The target, a MerR-family DNA-binding transcriptional regulator: MEIRKTKEEIFIVLYKVKEIADMAGVSVRTLHHYDKIGLLKPNEVNESGYRFYTLESLEKLQQILFFKELDFNLHEIKEMIEKSDFDRKEALKDQKKLLEKN

The starting antibody Fv: VH: QVHLVQSGAEVKKPGASVKVSCKASGYTILFFLLHWVRQAPGQRLEWMGWIYPFDGETRYSQKFQDRVTITRDTSASTAYMELSSLRSEDTAVYYCALSPALGPMVGFLIWGQGTMVTVSS VL: DIVMTQSPDSLAVSLGERATINCKSSQNLLSSSSGKNYLAWYQQKPGQPPKLLFYWGSTRISGVPDRFSGSGSGTDFTLTISSLQAEDVAVYYCHQGTSSTSTFGGGTKVEIK

Computed backbone of the complex, before any changes:
């Protein structure tokens, strides 16, 4: 786990591929496969080729695994995890920012 | 096998509170919205609110926001709904249900078995 | 608040005949960002929780029989059972949701005539 400070002075927690695989109960090979087929891309890849993921990546991964358990196919899952106006986390962030300005 | 198991039926008097539990098994609920929905006899389903168990954030229906509190215990994979100041109109079956937290709205994929709460004098 | 109106409240249909259930939303449910209608259909049998049949208006959950179809867009949606079977006797609900609200229709009870 790495903690980074962005230019906007926001702290972002980054996970290595092994860490996120262990947290989700999948293999590193599974995450490499999801990257290859475009199902779940790492947030960044460093100069040494190491993949890094965010908390948002873990949230998406858990939804992918849940949908797979419910027998959704890859195409259906891709549509279900794409960013949208329903994303509760984006709505809550905007609301929090507005309240904090007061 | 993902499923939600709720606590047993409750009988309460007007003015009391009730707390219903919803335990997930076969899968973690940390990154899903856990909703509470009630259904009075012969009536429509009414959404009460959701919790995001990972961080404990909640959203409540405007109708219930003054009387409902949704909480969770992540170590027990359990969410709770507490409804206060009960009245006879609160007699209903209370369900918990799961939906994705991200992406285009899909609806409630997994439901608990329901908990009957009876409010009578 | 979004109002969801179902019609009819109940209907009786002969075995093998078509059942048609309508759902109208007070607001447009078509999301411009995703291109999906945020409208779901549920089946509820006595003593059981609801079971999701369709999402995005017309997308079938795996295992839902082909005789069920969902159609419509925007504010007007329809659930159709092309050839009613005995196991289809249930109450059917439409449902809309956003990150902040969720509303169900009043339900339509389907019975065998």
């Amino acid at each position: 786990m790495e903690i980074r400070k962005t230019k906007e002075e926001i702290f972002i927690v980054l996970y290595k591929v092994k860490e996120i695989a262990d947290m989700a109960g999948v293999s590193v090979r599974t995450l490499h496969h999801y990257d290859k087929i475009g199902l779940l891309k790492p947030n960044e890849v460093n100069e040494s080729g190491y993949r890094f993921y965010t908390l948002e990546s873990l949230e998406k991964l858990q939804q992918i695994l849940f949908f797979k358990e419910l027998d959704f196919n890859l195409h259906e899952i891709k549509e279900m995890i794409e960013k949208s106006d329903f994303d509760r986390k984006e709505a809550l962030k905007d609301q929090k920012k507005l309240l904090e300005k007061n | 096998q993902v499923h939600l198991v709720q606590s047993g039926a409750e009988v309460k008097k007007p003015g009391a509170s009730v707390k219903v539990s919803c335990k997930a098994s076969g899968y973690t609920i940390l990154f899903f919205l856990l909703h509470w929905v009630r259904q009075a006899p012969g009536q429509r389903l009414e959404w009460m609110g959701w919790i995001y168990p990972f961080d404990g954030e909640t959203r409540y229906s405007q109708k219930f926001q003054d009387r409902v509190t949704i909480t969770r215990d992540t170590s027990a994979s359990t969410a709770y709904m507490e409804l206060s100041s009960l009245r006879s109109e609160d007699t209903a079956v209370y369900y918990c249900a799961l939906s994705p937290a991200l992406g285009p709205m899909v609806g409630f994929l997994i439901w608990g078995q329901g908990t009957m709460v009876t409010v009578s004098s | 608040d979004i109002v969801m109106t179902q019609s009819p409240d109940s209907l009786a249909v002969s075995l093998g005949e078509r059942a048609t259930i309508n759902c109208k939303s007070s607001q447009n449910l078509l999301s411009s960002s995703s291109g999906k209608n945020y409208l779901a259909w549920y089946q509820q049998k006595p003593g059981q929780p609801p079971k999701l049949l369709f999402y995005w208006g017309s997308t079938r959950i795996s295992g839902v029989p082909d005789r069920f179809s969902g159609s419509g867009s925007g504010t007007d949606f329809t659930l159709t059972i092309s050839s009613l079977q005995a196991e289809d006797v249930a109450v059917y609900y439409c449902h809309q949701g956003t990150s902040s609200t969720s509303t169900f229709g009043g339900g339509t009870k389907v019975e065998i005539k």

The site is mostly helical, with a hydrophobic patch (F66, F67, L70, F72, M80) and a charged stretch including E79, K83, D85, D87 and R88. Target residues are unprefixed, while H: and L: mark the binder's heavy and light chains, each numbered sequentially. All structures and binding changes here are computed, not measured. Each mutant is made from and compared with the reference, the best design so far.

On a budget reserved for improved binders, does H:L33->G + H:P104->L + L:S31->N qualify?

It doesn't; predicted binding goes down. In the reference, H:L33 touches R88, H:P104 in CDR-H3 meets M80, E82 and S84, and L:S31 hydrogen-bonds to D85. The mutant cannot be placed reliably, so its contacts offer no explanation.

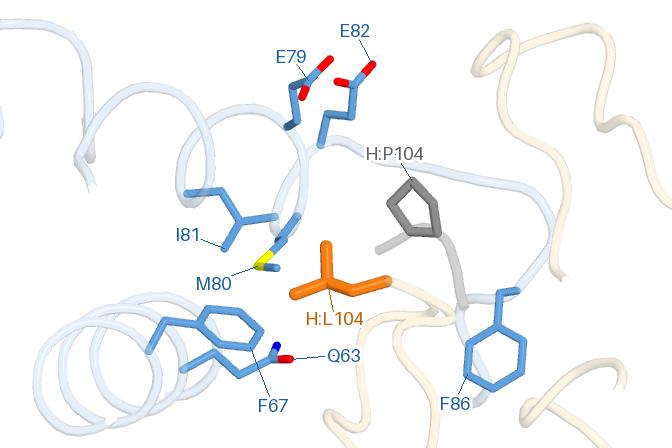
H:P104->L is overlaid on the reference pose near M80 and E82, with the old side chain gray, the new orange and target residues blue. Here and below, any dashes link polar atoms that lie close in one sampled model; the text follows the consensus of the predictions, so the two can differ.

True or false: H:G103->V + L:S31->K would outperform the reference.

False, it is predicted to underperform. The reference's H:G103 backbone hydrogen-bonds to S84 and D87. Valine may restrict that loop geometry, but the new pose is uncertain and lysine could also be responsible.

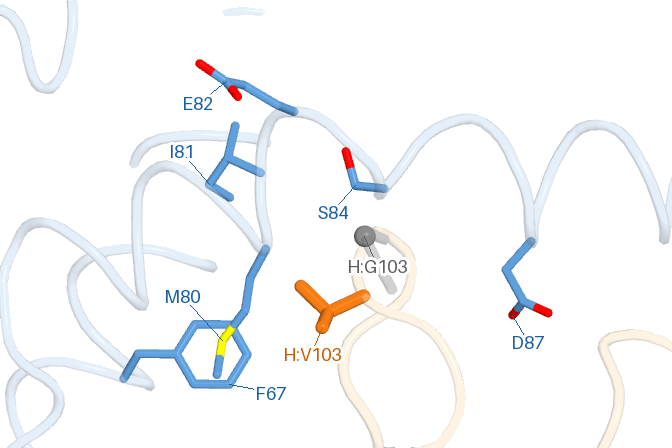
H:G103->V is shown near S84 and D87.

Is H:L109->F + L:Y38->R expected to enhance or reduce affinity?

It is expected to do neither, so the reference stays. Phenylalanine keeps leucine's contacts with F66, F67 and L70 and adds F72 and M80. Arginine replaces tyrosine's D85 hydrogen bond with one to that residue's backbone. Hydrogen bonds lost elsewhere, to Q62 and R88, may offset the extra packing.

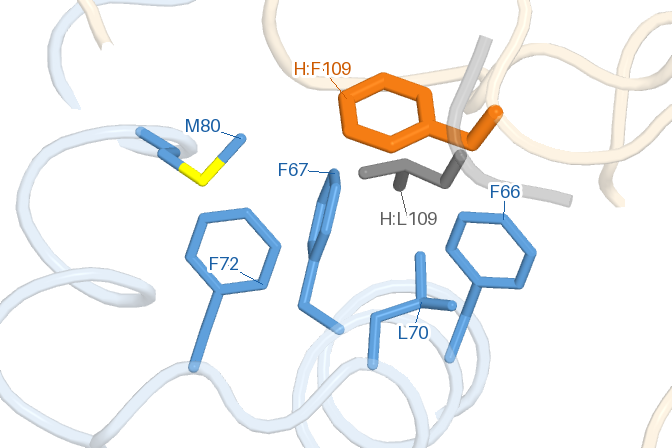
H:L109->F is shown with F66, F67, L70, F72 and M80.

If we swap in H:M105->N + L:T59->I, does the binder hold on any differently?

Yes, it is predicted to hold on better and becomes the reference. H:N105 touches F86 as methionine does, and L:59 in CDR-L2 makes no lasting contact either way. L:K36 gains packing against E79, while H:Y27 loses a hydrogen bond to Q62's backbone. These small changes do not clearly explain the gain.

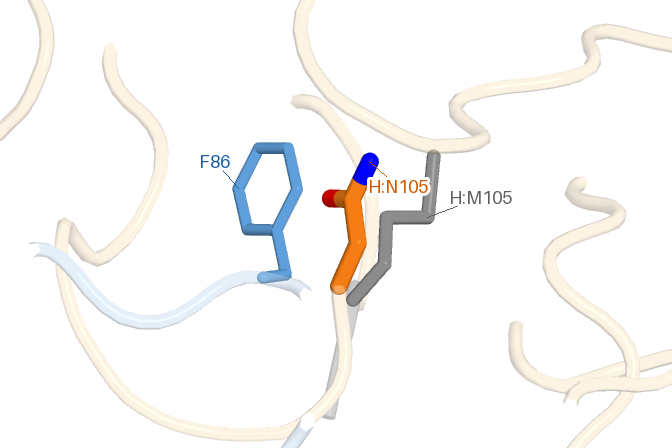
H:M105->N is shown beside F86.

With funds only for stronger binders, does H:L109->I + L:S31->K qualify?

It doesn't; modelled binding falls. Isoleucine keeps F67 but loses F66 and L70, perhaps because branching nearer the backbone fits this patch poorly. Lysine touches D85 without serine's hydrogen bond.

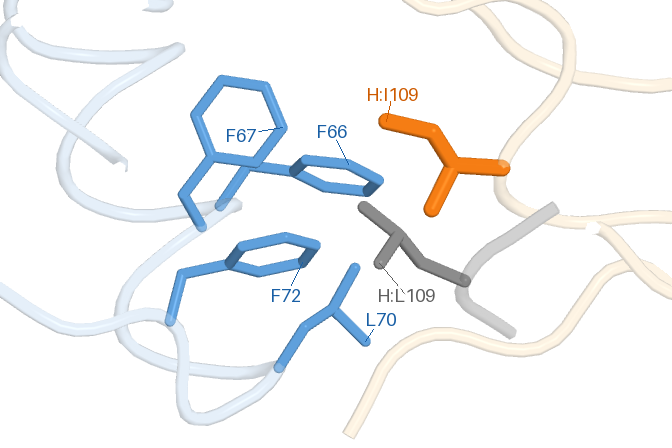
H:L109->I is shown with F66, F67 and L70.

True or false: H:P104->R + L:K36->V + L:S100->Y would outperform the reference.

False, its computed binding is weaker. Arginine gives up proline's contacts, and valine removes the E79 salt bridge. In CDR-L3, tyrosine reaches A91 where serine only grazes F86. The H:D55 salt bridge to R88 also disappears.

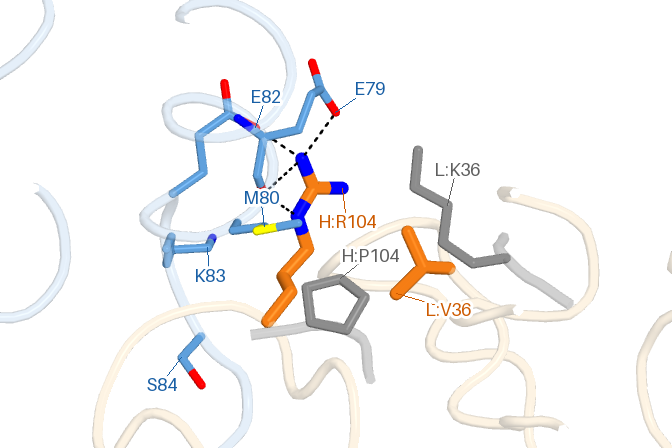
H:P104->R + L:K36->V is shown near E79, M80 and S84.

Should H:P104->R + L:L39->F + L:S100->Y enhance or reduce affinity?

It is expected to reduce it greatly. No dependable pose emerges, and L:L39 has no stable target contact to lose. Removing proline's rigid ring may unsettle CDR-H3, though this mutant cannot establish that.

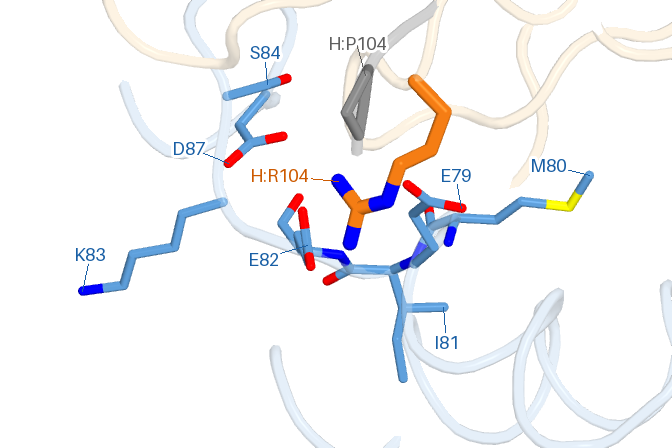
H:P104->R is overlaid on the reference pose near M80, E82 and S84.

Does swapping in H:P104->L + H:I110->W + L:S31->H change the binder's hold?

Yes, its predicted hold is much weaker. The pose shifts, with leucine trading M80 and E82 for Q63 and F67. Tryptophan keeps F66 but exchanges L70 for charged E69, plausibly a poorer partner. Histidine loses serine's bond to D85.

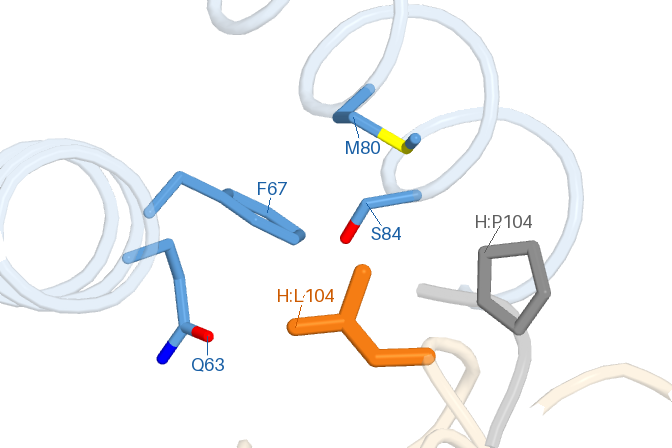
H:P104->L is shown near Q63, F67 and S84, with the old binder overlaid on the new pose.

If only improved binding justifies the expense, does H:P104->R + H:G107->I qualify?

It doesn't; predicted binding drops sharply. H:G107 has no persistent target contact in the reference. Replacing both a proline and a glycine could reshape CDR-H3, but the pose is too uncertain to tell.

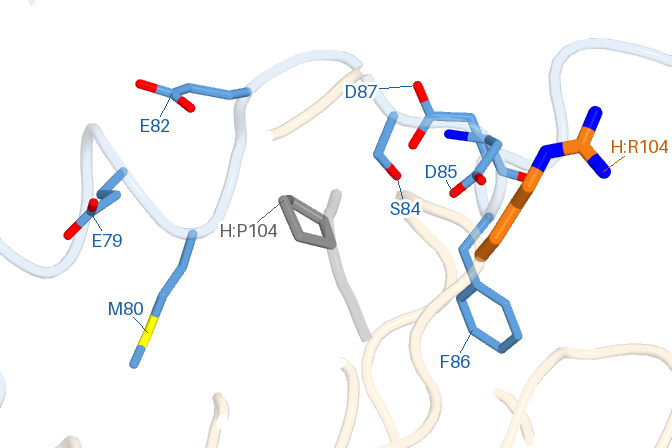
H:P104->R is overlaid on the reference pose near E82, S84 and D85.

True or false: H:L33->V + L:S33->G + L:Y38->K would outperform the reference.

False, it is predicted to fall far short. The shorter valine in CDR-H1 loses F86 and R88. In CDR-L1, both substitutions forfeit hydrogen bonds to D85, and glycine merely brushes F86. Despite its complementary charge, lysine forms no lasting pair with D85.

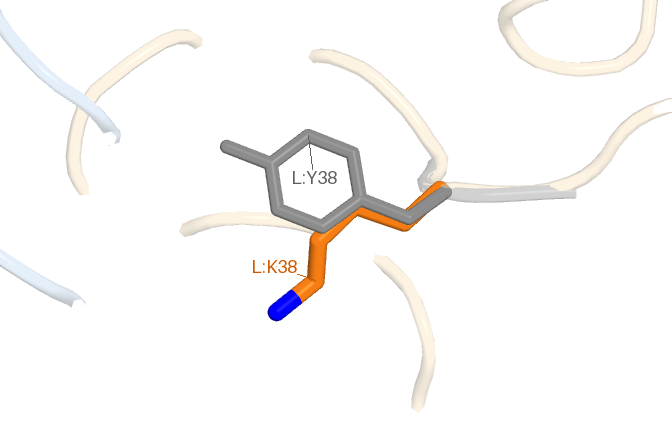
L:Y38->K is shown with the old binder overlaid on the new pose and no target residue close enough to draw.

Is H:N105->D + L:Y55->S + L:G97->I expected to enhance or reduce affinity?

A large reduction is expected. In the reference, framework residue L:Y55 rests against F72 and M80, while H:N105 touches F86 and L:G97 skims it. Losing an aromatic ring or putting charge beside F86 could hurt, but no reliable pose confirms either.

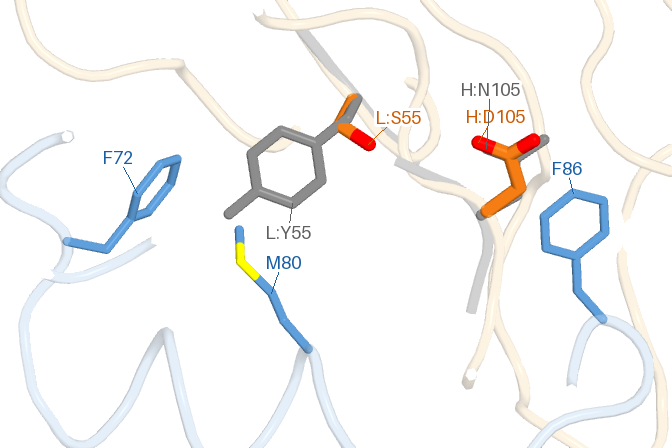
H:N105->D + L:Y55->S is overlaid on the reference pose near F72, M80 and F86.

With H:L33->Y + L:S34->T + L:Y38->L swapped in, does the binder hold on differently?

Yes, it loses much of its modelled hold. The pose moves, and H:Y33 only grazes R88, losing leucine's F86 contact. L:T34 trades a faint contact with S84 for faint ones with K83 and D85. L:L38, lacking a hydroxyl, loses the D85 hydrogen bond.

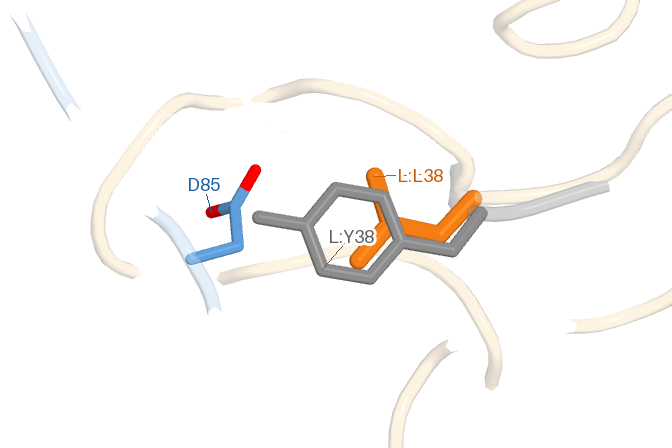
L:Y38->L is shown near D85, with the old binder overlaid on the new pose.

Does H:V106->Y + H:L109->V + L:S33->I qualify for a budget limited to better binders?

It doesn't; computed binding falls steeply. The substitutions replace residues that contact M80, the F66 patch and D85's backbone, respectively. Tyrosine might crowd its space and valine underfill the patch, but without a trustworthy pose this is conjecture.

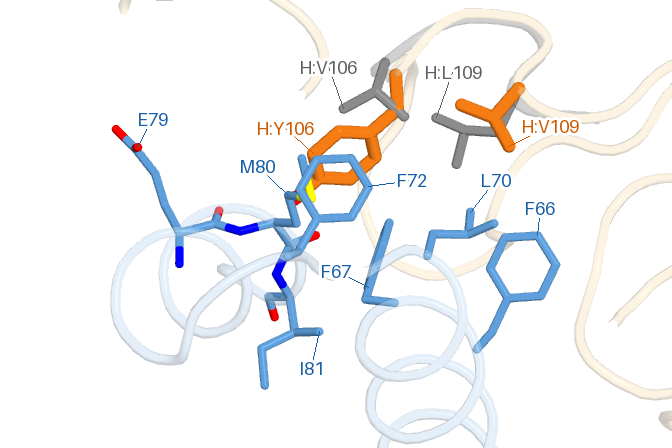
H:V106->Y + H:L109->V is overlaid on the reference pose near F66, F67, L70 and M80.

True or false: H:P104->R + L:S100->Y would outperform the reference.

False, it is predicted to underperform by a wide margin. Of proline's partners, arginine keeps only S84, and tyrosine finds no stable partner. The H:D55 salt bridge to R88 and the H:N105 contact with F86 vanish, suggesting disruption beyond the substituted positions.

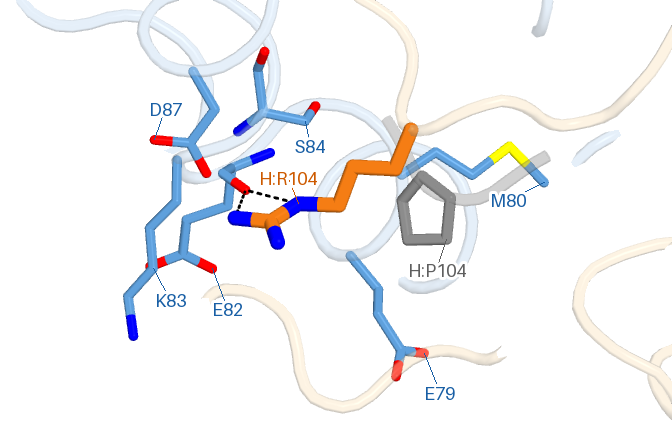
H:P104->R is shown near M80, E82 and S84.

Should H:G107->I + L:K36->V + L:S100->Y enhance or reduce affinity?

It is expected to enhance it, and becomes the reference. Isoleucine gains a contact with M80, valine trades the E79 salt bridge for packing against K83, and tyrosine has no consistent contact. The pose shifts, bringing H:L102 against F67, M80 and I81. This hydrophobic packing may outweigh the lost salt bridges to E79 and R88. Each substitution also appears in a losing mutant with H:P104->R, which suggests arginine is the liability there, but none can be credited alone here.

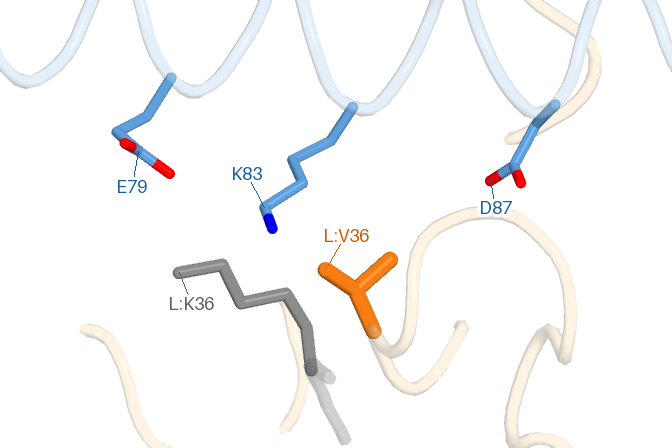
L:K36->V is shown near E79, K83 and D87.

The best design overall carries H:M105->N + H:G107->I + L:K36->V + L:T59->I + L:S100->Y. It is predicted to bind far better than the start, with moderate confidence in its interface.

Its sequence: VH: QVHLVQSGAEVKKPGASVKVSCKASGYTILFFLLHWVRQAPGQRLEWMGWIYPFDGETRYSQKFQDRVTITRDTSASTAYMELSSLRSEDTAVYYCALSPALGPNVIFLIWGQGTMVTVSS VL: DIVMTQSPDSLAVSLGERATINCKSSQNLLSSSSGVNYLAWYQQKPGQPPKLLFYWGSIRISGVPDRFSGSGSGTDFTLTISSLQAEDVAVYYCHQGTSYTSTFGGGTKVEIK

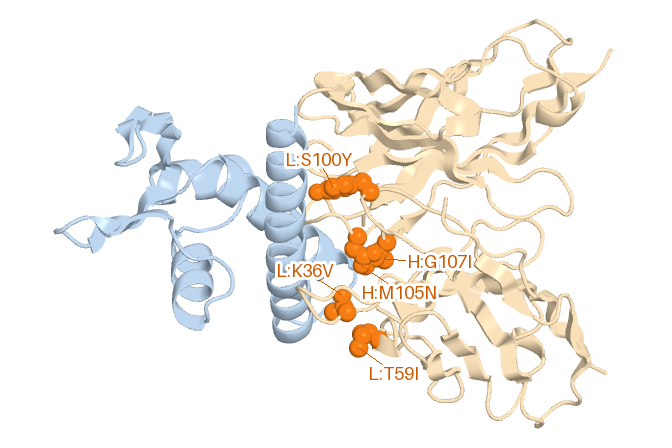
The final complex shows the target in pale blue, the binder in pale orange and side chains that differ from the start as orange spheres.

The predictions favor a hydrophobic CDR-H3, with H:L102, H:I107, H:L109 and H:I110 covering F66, F67, L70, M80 and I81. Aromatic H:Y27, H:F31 and H:F32 line the stretch from L58 to E69, while L:Y55 and L:W56 meet M80. They also favor hydroxyl side chains at L:31, L:33, L:34 and L:38, which hydrogen-bond to D87 in the final pose. The starting salt bridges appear dispensable.

Because substitutions always come in groups, the cautions are inferences. The predictions favor keeping proline at H:104 and leucine at H:33, avoiding isoleucine or valine at H:109, and preserving CDR-L1's hydrogen bonds to the target's aspartates.